# Reading an antibody interface with a bacterial DUF5049 protein

The starting design is an antibody Fv whose heavy and light chains sit side by side on a mostly helical surface of a bacterial DUF5049 domain-containing protein. All structures and binding outcomes here are computed predictions, and none has been measured.

Target sequence: MGIENLITDKIYRQIIVIRDSGVCNMFDLPRVQEEAYKKGYYELVVFLNEHKKEYAEFILTGKR

Starting design: VH: EVQLVESGGGLVKPGGSLKLSCAASGFTFSKYNMSWVRQSPEKRLEWVATIYNDGSHSYYPDSVKGRFTISRDNAKNTLYLQMSSLRSDDTAIYYCTREANSGPFFDYWGQGTILTVSS VL: DIVVTQSPKFMSTSAGDRVSITCKARQDVILGLNWYQQKPGQSPKLLIYRDTIRYTGVPDRFTGSGSGTDFTLTISSVQSEDVADYFCQQADFYYRTFGAGTKLELK

Backbone model:
Amino acid sequence: MGIENLITDKIYRQIIVIRDSGVCNMFDLPRVQEEAYKKGYYELVVFLNEHKKEYAEFILTGKR
Amino acid sequence: EVQLVESGGGLVKPGGSLKLSCAASGFTFSKYNMSWVRQSPEKRLEWVATIYNDGSHSYYPDSVKGRFTISRDNAKNTLYLQMSSLRSDDTAIYYCTREANSGPFFDYWGQGTILTVSS
Amino acid sequence: DIVVTQSPKFMSTSAGDRVSITCKARQDVILGLNWYQQKPGQSPKLLIYRDTIRYTGVPDRFTGSGSGTDFTLTISSVQSEDVADYFCQQADFYYRTFGAGTKLELK
């Protein structure tokens, strides 16, 4: 509902699946976007395109 | 111990080309993104290229885009920088650098190789 | 790309002094602000990463601080071996940008 929760439960789980797979460095945004697209994680693809700062904060701190 | 050893620098005329090499050892080369950073005679540092660990993506600042190509051969543990259409302001020490896996920062640097672009 | 402005360009100080070097970005730094030391005749070495984290072997007298757009490297008691050039560096997901550098000398 508020602006502070742009990482939904769905987006969170999709990021974690990619991270835990070990297929790419999570700082390599184009690779993460490619992997998200391959897995059909289109909400994550949109999020990564539009909310890079929020993604960066999550991968640096682990906090949503 | 991590080692990065650059080679291939020299004197080149404006408009010329040169290819730099960097031999890597002491770490699993294919697990790390690699970069080139140059230092001008005025001591300014400028990042000039990054290539992902698998070679899939490369990035350049506008100052060198279209003229420089970073590449890697993971079987030979070697990083390359092909430079063309060289200008006098490309004169610098060129450092091979390793990017950390925990962020886009340069945790190991070679000793550098010197490129001079002069008439 | 994000421009970072580093100051001062030059600093002349006495051993034991506390000194500060600042780095200011025009936009929020999202993947951390890093600091490098380059002693005379040497390659740069990583000093601080992710704003505040000392790299392995870096003495306690070096402290990184700040967030967002404003960052500071502080040397709490300058030693003779700290004579060097210091550079800040930021990155986004694609590009990396260095500050212009600060030369630290002893009087």

Residues are numbered sequentially along each chain, without a standard antibody scheme. Heavy Asn33 hydrogen-bonds to Asp28 in a target loop, and heavy Tyr52 lies against target Asp28, Pro30 and Arg31. Heavy Asp54 forms a salt bridge with that arginine, while heavy His57 rests on target Pro30 and Arg31 and hydrogen-bonds to Glu34.

Light Phe93 nestles among target Phe27, Leu29, Lys52, Tyr55 and Ala56. Light Ile30, Leu31, Arg50 and Tyr94 touch the surrounding surface, and light Asp28 pairs with target Lys53. Each mutant is built on and compared with the current lead, initially this design.

## 1. Heavy Y52P and Y59L

True or false: heavy Y52P with Y59L is predicted to favor binding relative to the starting design. True, and this mutant becomes the current lead.

Heavy Pro52 keeps the tyrosine's contact with target Asp28 but gives up Pro30 and Arg31. Heavy Tyr59 only grazed target Pro30, and leucine finds no lasting partner. These thinner contacts do not explain the gain.

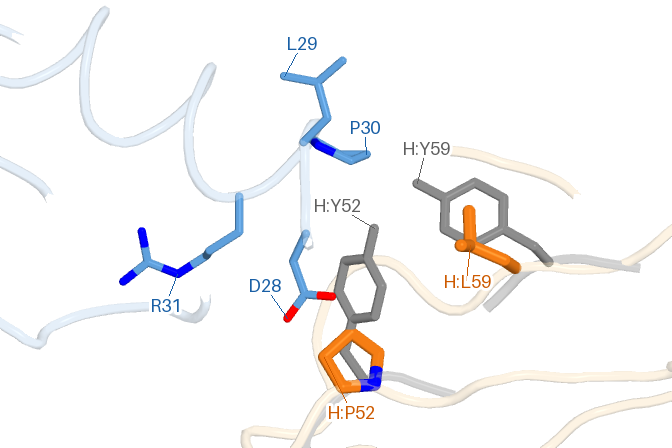
Heavy Y52P and Y59L near target Asp28, Pro30 and Arg31, with old side chains gray, new ones orange and target residues blue. Throughout, dashed lines are the polar contacts of just the one model drawn; the discussion ignores those that don't recur across predictions.

## 2. Heavy S102I and G103V, light D28E

In the model, do heavy S102I and G103V with light D28E tighten or loosen the complex? They loosen it greatly, and the mutant cannot be placed reliably.

Heavy Ser102 and Gly103 only brushed target Phe27, while light Asp28 paired with target Lys53. Glutamate keeps that charge but lengthens the side chain. Branched residues may crowd the heavy loop or restrict its backbone, though no mutation is isolated.

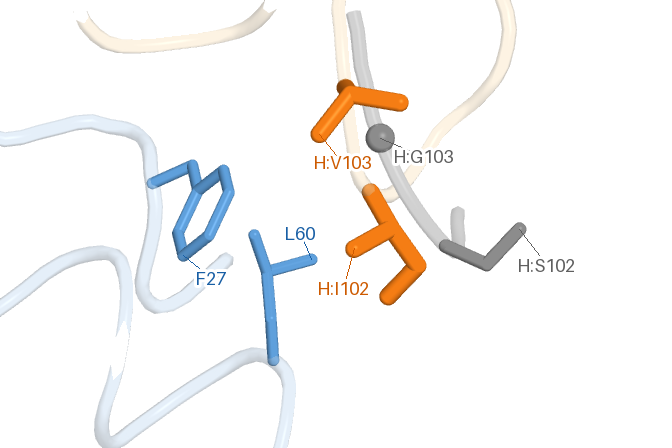
Heavy S102I and G103V near target Phe27 and Leu60.

## 3. Heavy N33V, light D28Y and F93D

True or false: a mutant with heavy N33V and light D28Y and F93D would outperform the current lead in predicted binding. False; it falls far short, with no dependable binding geometry.

Valine cannot make heavy Asn33's hydrogen bond, and tyrosine cannot make light Asp28's salt bridge. Light Phe93, which in the lead also reaches target Ile59, gives way to a small charged group that probably suits this largely nonpolar patch poorly.

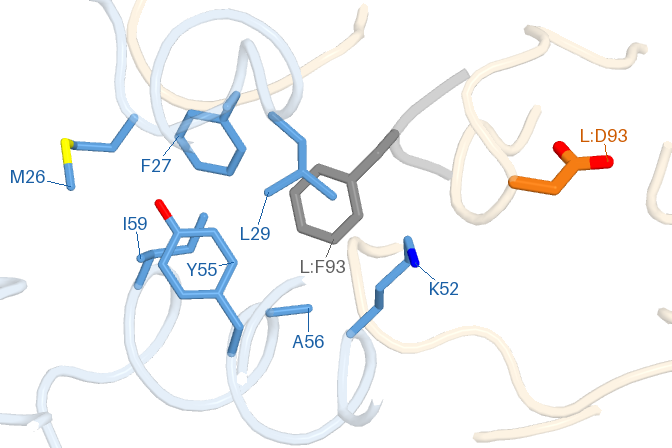
Light F93D, overlaid on the lead's pose, among target Phe27, Leu29, Lys52, Tyr55, Ala56 and Ile59.

## 4. Light I30P and F93Y

Are light I30P and F93Y expected to make the antibody stickier? No, much less sticky, and its placement becomes uncertain.

Light Ile30 lay against target Lys53 and Ala56, and proline could distort its loop. Tyrosine preserves the ring at light 93 but adds a hydroxyl that may lack room or a partner. Either could be responsible.

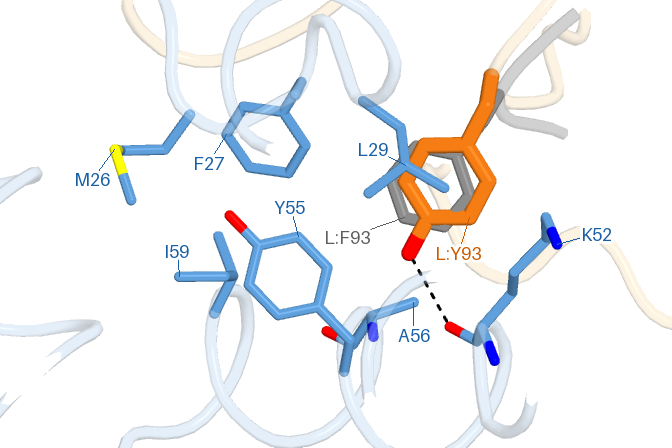
Light F93Y among target Phe27, Leu29, Tyr55, Ala56 and Ile59.

## 5. Heavy D54E and G103E, light R50M

Do heavy D54E and G103E with light R50M push predicted affinity up or down? Sharply down, with no convincing complex.

Light Arg50 lay against target Leu60 and hydrogen-bonded to its backbone, a bond methionine's side chain cannot donate. Glutamate might shift heavy Asp54's salt bridge with target Arg31, and at heavy 103 it brings bulk and charge near target Phe27.

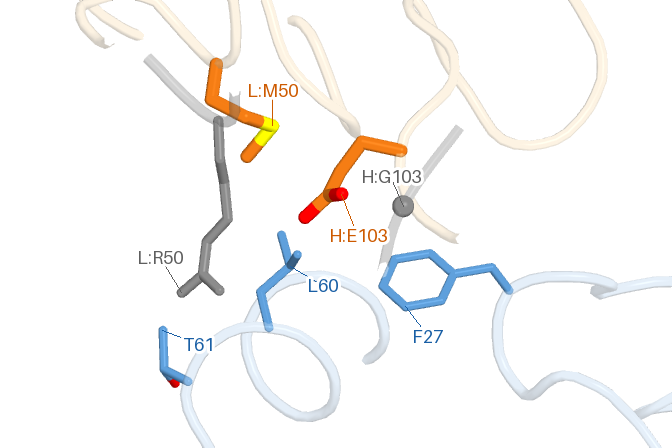
Light R50M and heavy G103E near target Phe27, Leu60 and Thr61.

## 6. Heavy N33D, light Y94D

True or false: heavy N33D with light Y94D would favor binding in the model. False; binding is strongly disfavored, and no trustworthy arrangement emerges.

Heavy Asn33's hydrogen bond to target Asp28 would become a meeting of negative charges, which likely repel. Light Y94D also removes a ring that rested on target Pro30 and Lys52.

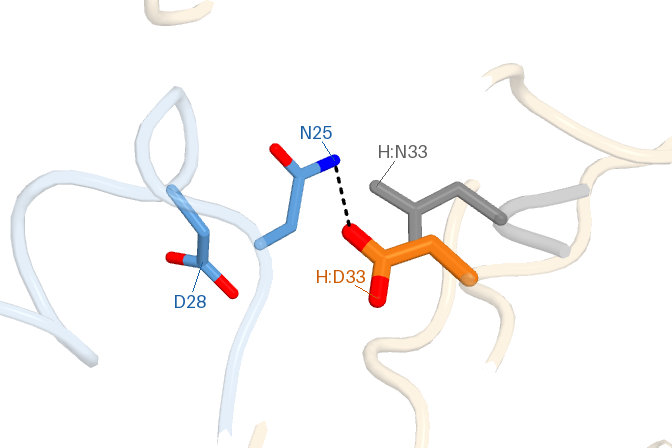
Heavy N33D beside target Asn25 and Asp28.

## 7. Heavy H57M and S102T, light F93K

Do heavy H57M and S102T with light F93K tighten or loosen the modelled complex? They loosen it severely, leaving its geometry unresolved.

Methionine lacks the polar ring through which heavy His57 bonded to target Glu34. Threonine is a modest change at the edge of target Phe27. Lysine at light 93 would bring charge into the nonpolar patch, close to target Lys52, which is plausibly costly.

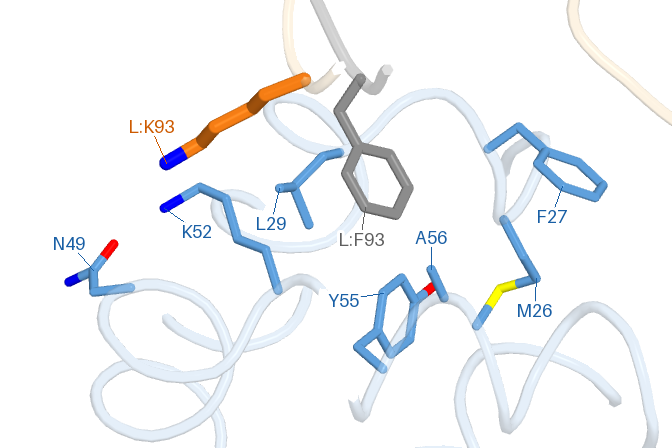
Light F93K, overlaid on the lead's pose, near target Phe27, Leu29, Lys52, Tyr55 and Ala56.

## 8. Heavy S102I, light L31Y

True or false: heavy S102I with light L31Y would beat the current lead in predicted binding. False; it underperforms.

Light Tyr31 meets target Phe27, Ala56 and Leu60 just as leucine did, and heavy Ile102 still only skims Phe27. Elsewhere, the backbone of heavy Ala100 gains a hydrogen bond to target Asn25, but heavy Pro52 leaves target Asp28 and heavy His57 lifts off target Pro30 and Arg31. The added bulk may shift how the antibody sits.

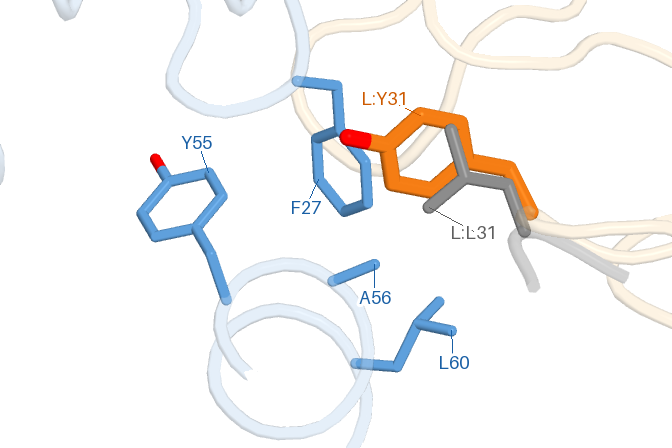
Light L31Y near target Phe27, Tyr55, Ala56 and Leu60.

## 9. Heavy N33Y and S102W, light R50P

Do heavy N33Y and S102W with light R50P make the modelled antibody stickier? No, far less sticky.

Heavy Tyr33 keeps a hydrogen bond to target Asp28, adds one to the Asn25 backbone and lies along Cys24, Asn25 and Asp28. Heavy Trp102 remains peripheral. However, light Pro50 loses arginine's hold on target Leu60, and contacts from heavy Pro52 to target Asp28, heavy His57 to target Pro30 and light Ile30 to target Lys53 disappear. These scattered losses seem to outweigh the local gain.

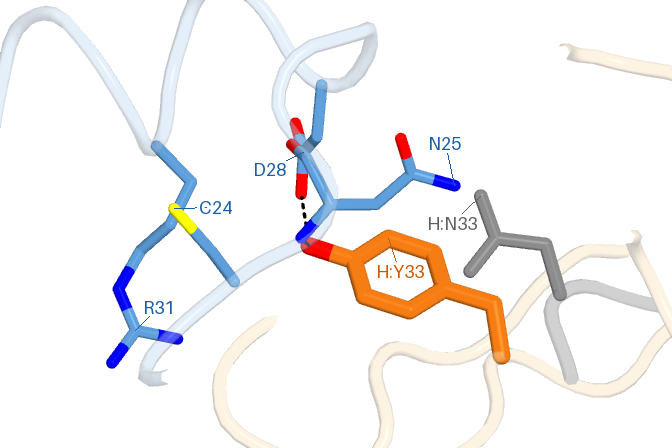
Heavy N33Y near target Cys24, Asn25, Asp28 and Arg31.

## 10. Heavy D54S and G103R, light F93S

Which way do heavy D54S and G103R with light F93S move predicted affinity? Steeply down, with no credible docking.

Serine cannot reproduce heavy Asp54's salt bridge with target Arg31, and it is probably too small to fill light Phe93's place. Arginine at heavy 103 also needs room that glycine did not.

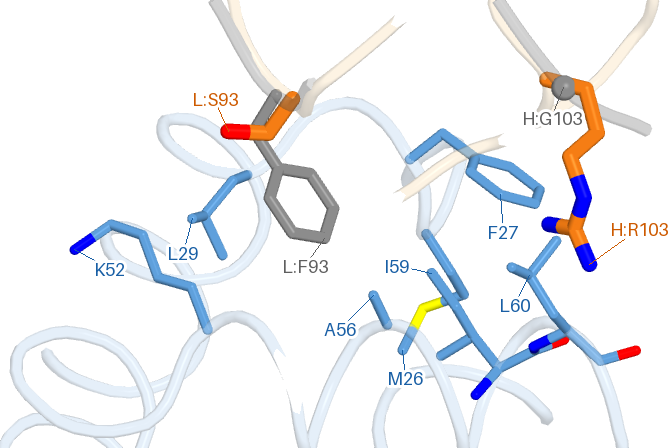
Light F93S and heavy G103R, overlaid on the lead's pose, near target Phe27, Leu29, Ala56, Ile59 and Leu60.

## 11. Heavy H57K, light R50N

True or false: heavy H57K with light R50N is expected to favor binding. False; the pair disfavors it.

Lysine could in principle pair with target Glu34, yet heavy Lys57 keeps none of histidine's contacts with Pro30, Arg31 and Glu34. Light Asn50 loses the backbone bond and scarcely reaches target Leu60. Shape and reach appear to matter alongside polarity.

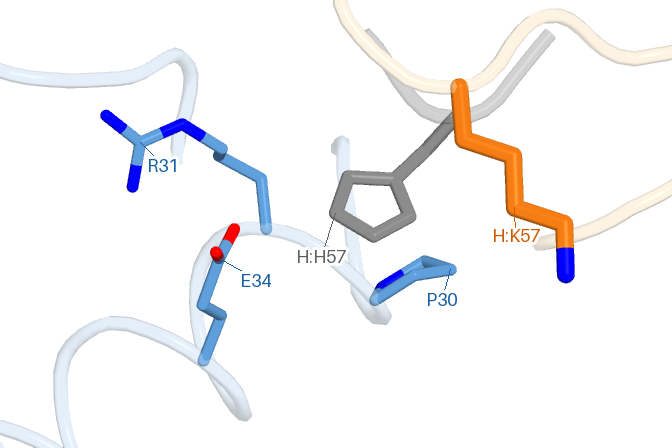
Heavy H57K near target Pro30, Arg31 and Glu34.

## 12. Heavy L59Y, light I30W

In the model, do heavy L59Y and light I30W tighten or loosen the complex? They tighten it, and this mutant becomes the current lead.

Where leucine had no steady partner, the restored heavy Tyr59 hydrogen-bonds to target Asp28 and rests against Asp28 and Pro30. Light Trp30 trades target Ala56 for Lys52 while keeping Lys53; a broad ring suits the long hydrocarbon stems of lysines.

Heavy Asn53 gains a bond to the target Val23 backbone, the heavy Ala100 backbone bonds to target Asn25, and heavy Pro52 moves from target Asp28 to Arg31. Together these changes apparently outweigh losing light Asp28's salt bridge and heavy His57's contact with target Pro30.

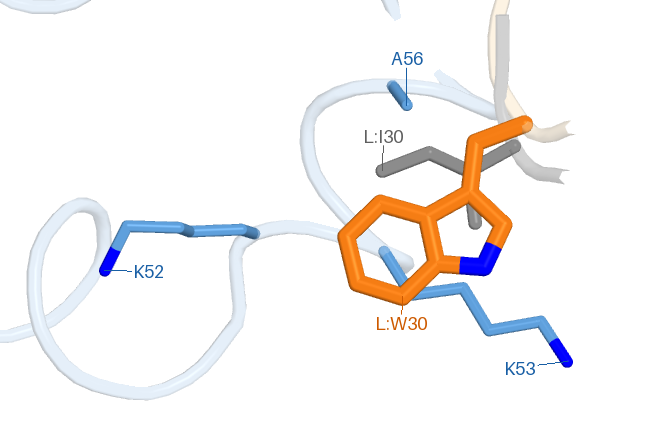
Light I30W near target Lys52, Lys53 and Ala56.

## 13. Heavy N33P and S56H, light R50P

True or false: heavy N33P and S56H with light R50P would outperform the current lead in computed binding. False; this mutant does far worse.

Heavy Pro33 forfeits the bond to target Asp28 and only brushes Asn25, while light Pro50 lets go of target Leu60. Heavy His56, like serine, hardly meets target Arg31 and Glu34. Heavy Asn53 loses its bond to target Val23, and heavy Asp54 drifts near the like-charged target Asp28. Some reshuffled packing nearby does not seem to compensate.

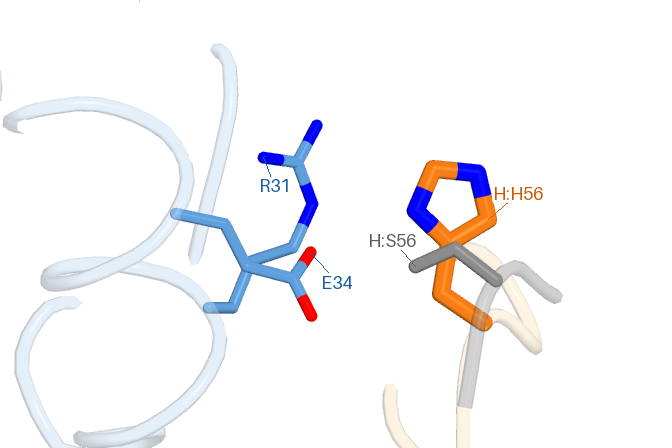
Heavy S56H near target Arg31 and Glu34.

## 14. Heavy N33L, P52S and S102D

Are heavy N33L, P52S and S102D predicted to make the antibody stickier? Yes, stickier, and all are carried into a new current lead.

Heavy Leu33 exchanges a hydrogen bond to target Asp28 for packing against Asn25 and Asp28. Heavy Ser52 gives up proline's contact with target Arg31 and bonds to that aspartate instead, so the neighbors may be dividing the work. Heavy His57 adds packing against target Pro30 and Glu34, while heavy Asp102 stays at the fringe of target Phe27.

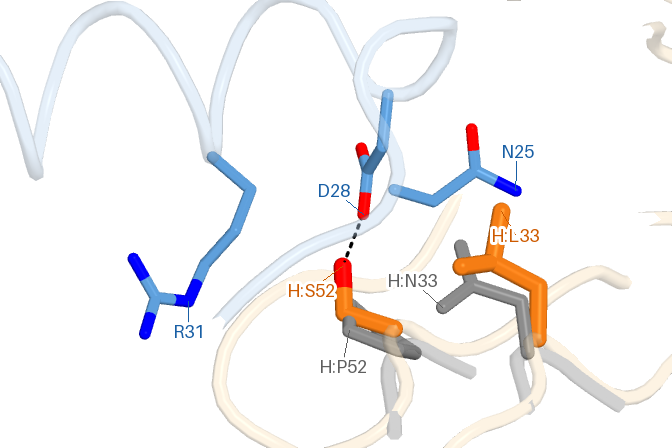
Heavy N33L and P52S near target Asn25, Asp28 and Arg31.

## 15. Heavy L33N and D102I

Do heavy L33N and D102I push predicted affinity up or down? Neither, it seems, so the current lead stays.

Heavy Asn33 swaps leucine's packing for a bond to target Asp28, and heavy Ile102 is as marginal as aspartate was. Heavy Ser52 and Asn53 pick up contacts with target Arg31. Both positions may accept either residue, unless opposing effects cancel.

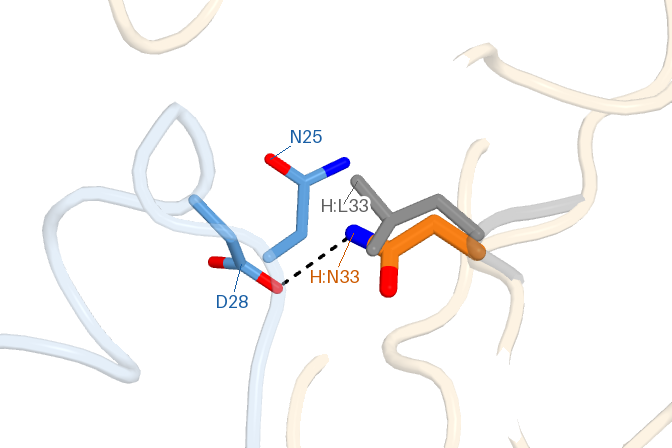
Heavy L33N beside target Asn25 and Asp28.

## 16. Light L31D and F93H

True or false: light L31D with F93H would favor binding in the prediction. False; it is heavily disfavored, and no clear binding mode remains.

Both original side chains covered target Phe27 and Ala56. Aspartate and a smaller, more polar ring probably match that water-shunning surface poorly.

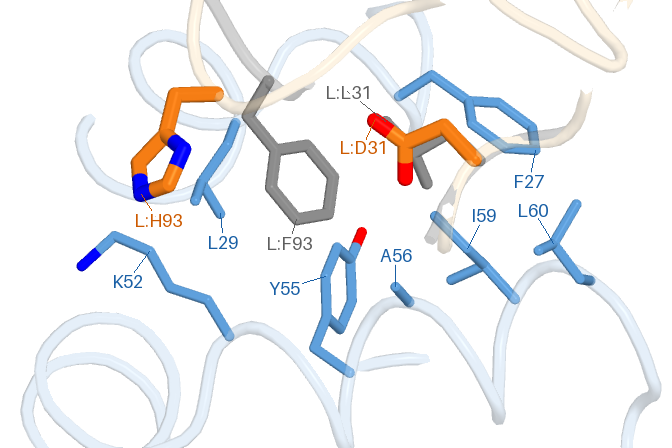
Light F93H and L31D, overlaid on the lead's pose, near target Phe27, Leu29, Ala56, Ile59 and Leu60.

## 17. Heavy D54Y and S56Y, light W30I

Do heavy D54Y and S56Y with light W30I tighten or loosen the computed complex? They loosen it substantially.

Heavy Asp54 sat near the like-charged target Glu34 but held Arg31 through packing and a salt bridge. Tyr54 only grazes target Val23, heavy Tyr56 finds no stable contact, and heavy Asn53 loses its backbone bond. Light Ile30 returns to target Lys53 and Ala56. The light Asp28 salt bridge and heavy His57 bond to target Glu34 reappear, but apparently cannot offset the losses.

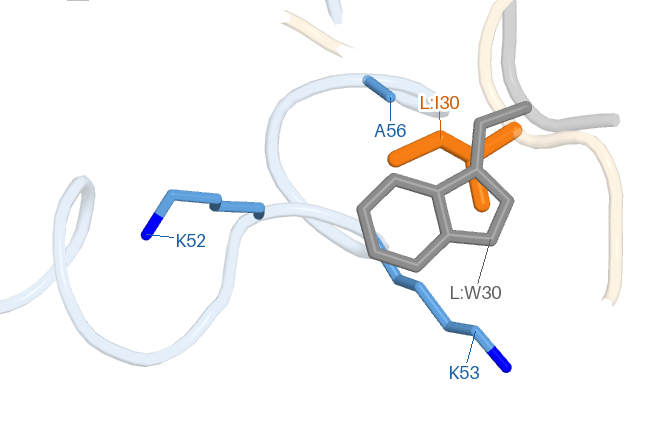
Light W30I near target Lys52, Lys53 and Ala56.

## The resulting design

Mutant 14 is the best overall, with a confidently modelled interface and far better predicted binding than the start. Its net mutations are heavy N33L, Y52S and S102D and light I30W.

Final design: VH: EVQLVESGGGLVKPGGSLKLSCAASGFTFSKYLMSWVRQSPEKRLEWVATISNDGSHSYYPDSVKGRFTISRDNAKNTLYLQMSSLRSDDTAIYYCTREANDGPFFDYWGQGTILTVSS VL: DIVVTQSPKFMSTSAGDRVSITCKARQDVWLGLNWYQQKPGQSPKLLIYRDTIRYTGVPDRFTGSGSGTDFTLTISSVQSEDVADYFCQQADFYYRTFGAGTKLELK

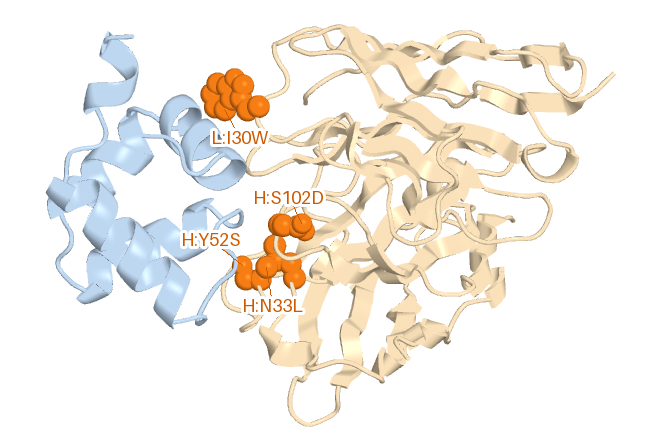
The final complex, with the target pale blue, the antibody pale orange and side chains that differ from the start as orange spheres.

## What this target wants

Every mutant combines mutations, so preferences at individual positions are inferences.

On the light chain, the predictions favor nonpolar cover for the patch around target Phe27 and Ala56, supplied by Phe93 and Leu31 with heavy Pro104 alongside. They also favor light Trp30 against target Lys52 and Lys53, light Tyr94 against target Pro30 and Lys52, and light Arg50 reaching the target Leu60 backbone.

On the heavy chain, they favor neutral hydrogen-bond donors around target Asp28, namely Ser52 and Tyr59, with leucine or asparagine at 33. Heavy Asp54 supplies a negative charge for target Arg31, and heavy His57 lays a compact ring across target Pro30, Arg31 and Glu34. Heavy Asn53 and Ala100 hold the target loop at Val23 and Asn25, while heavy 102 appears tolerant.

The predictions argue against charge in the nonpolar patch, an acid facing target Asp28, and side chains at heavy Gly103. Every mutant replacing light Phe93 or Arg50, or heavy Asp54 or His57, fared worse, even when the substitute looked chemically similar.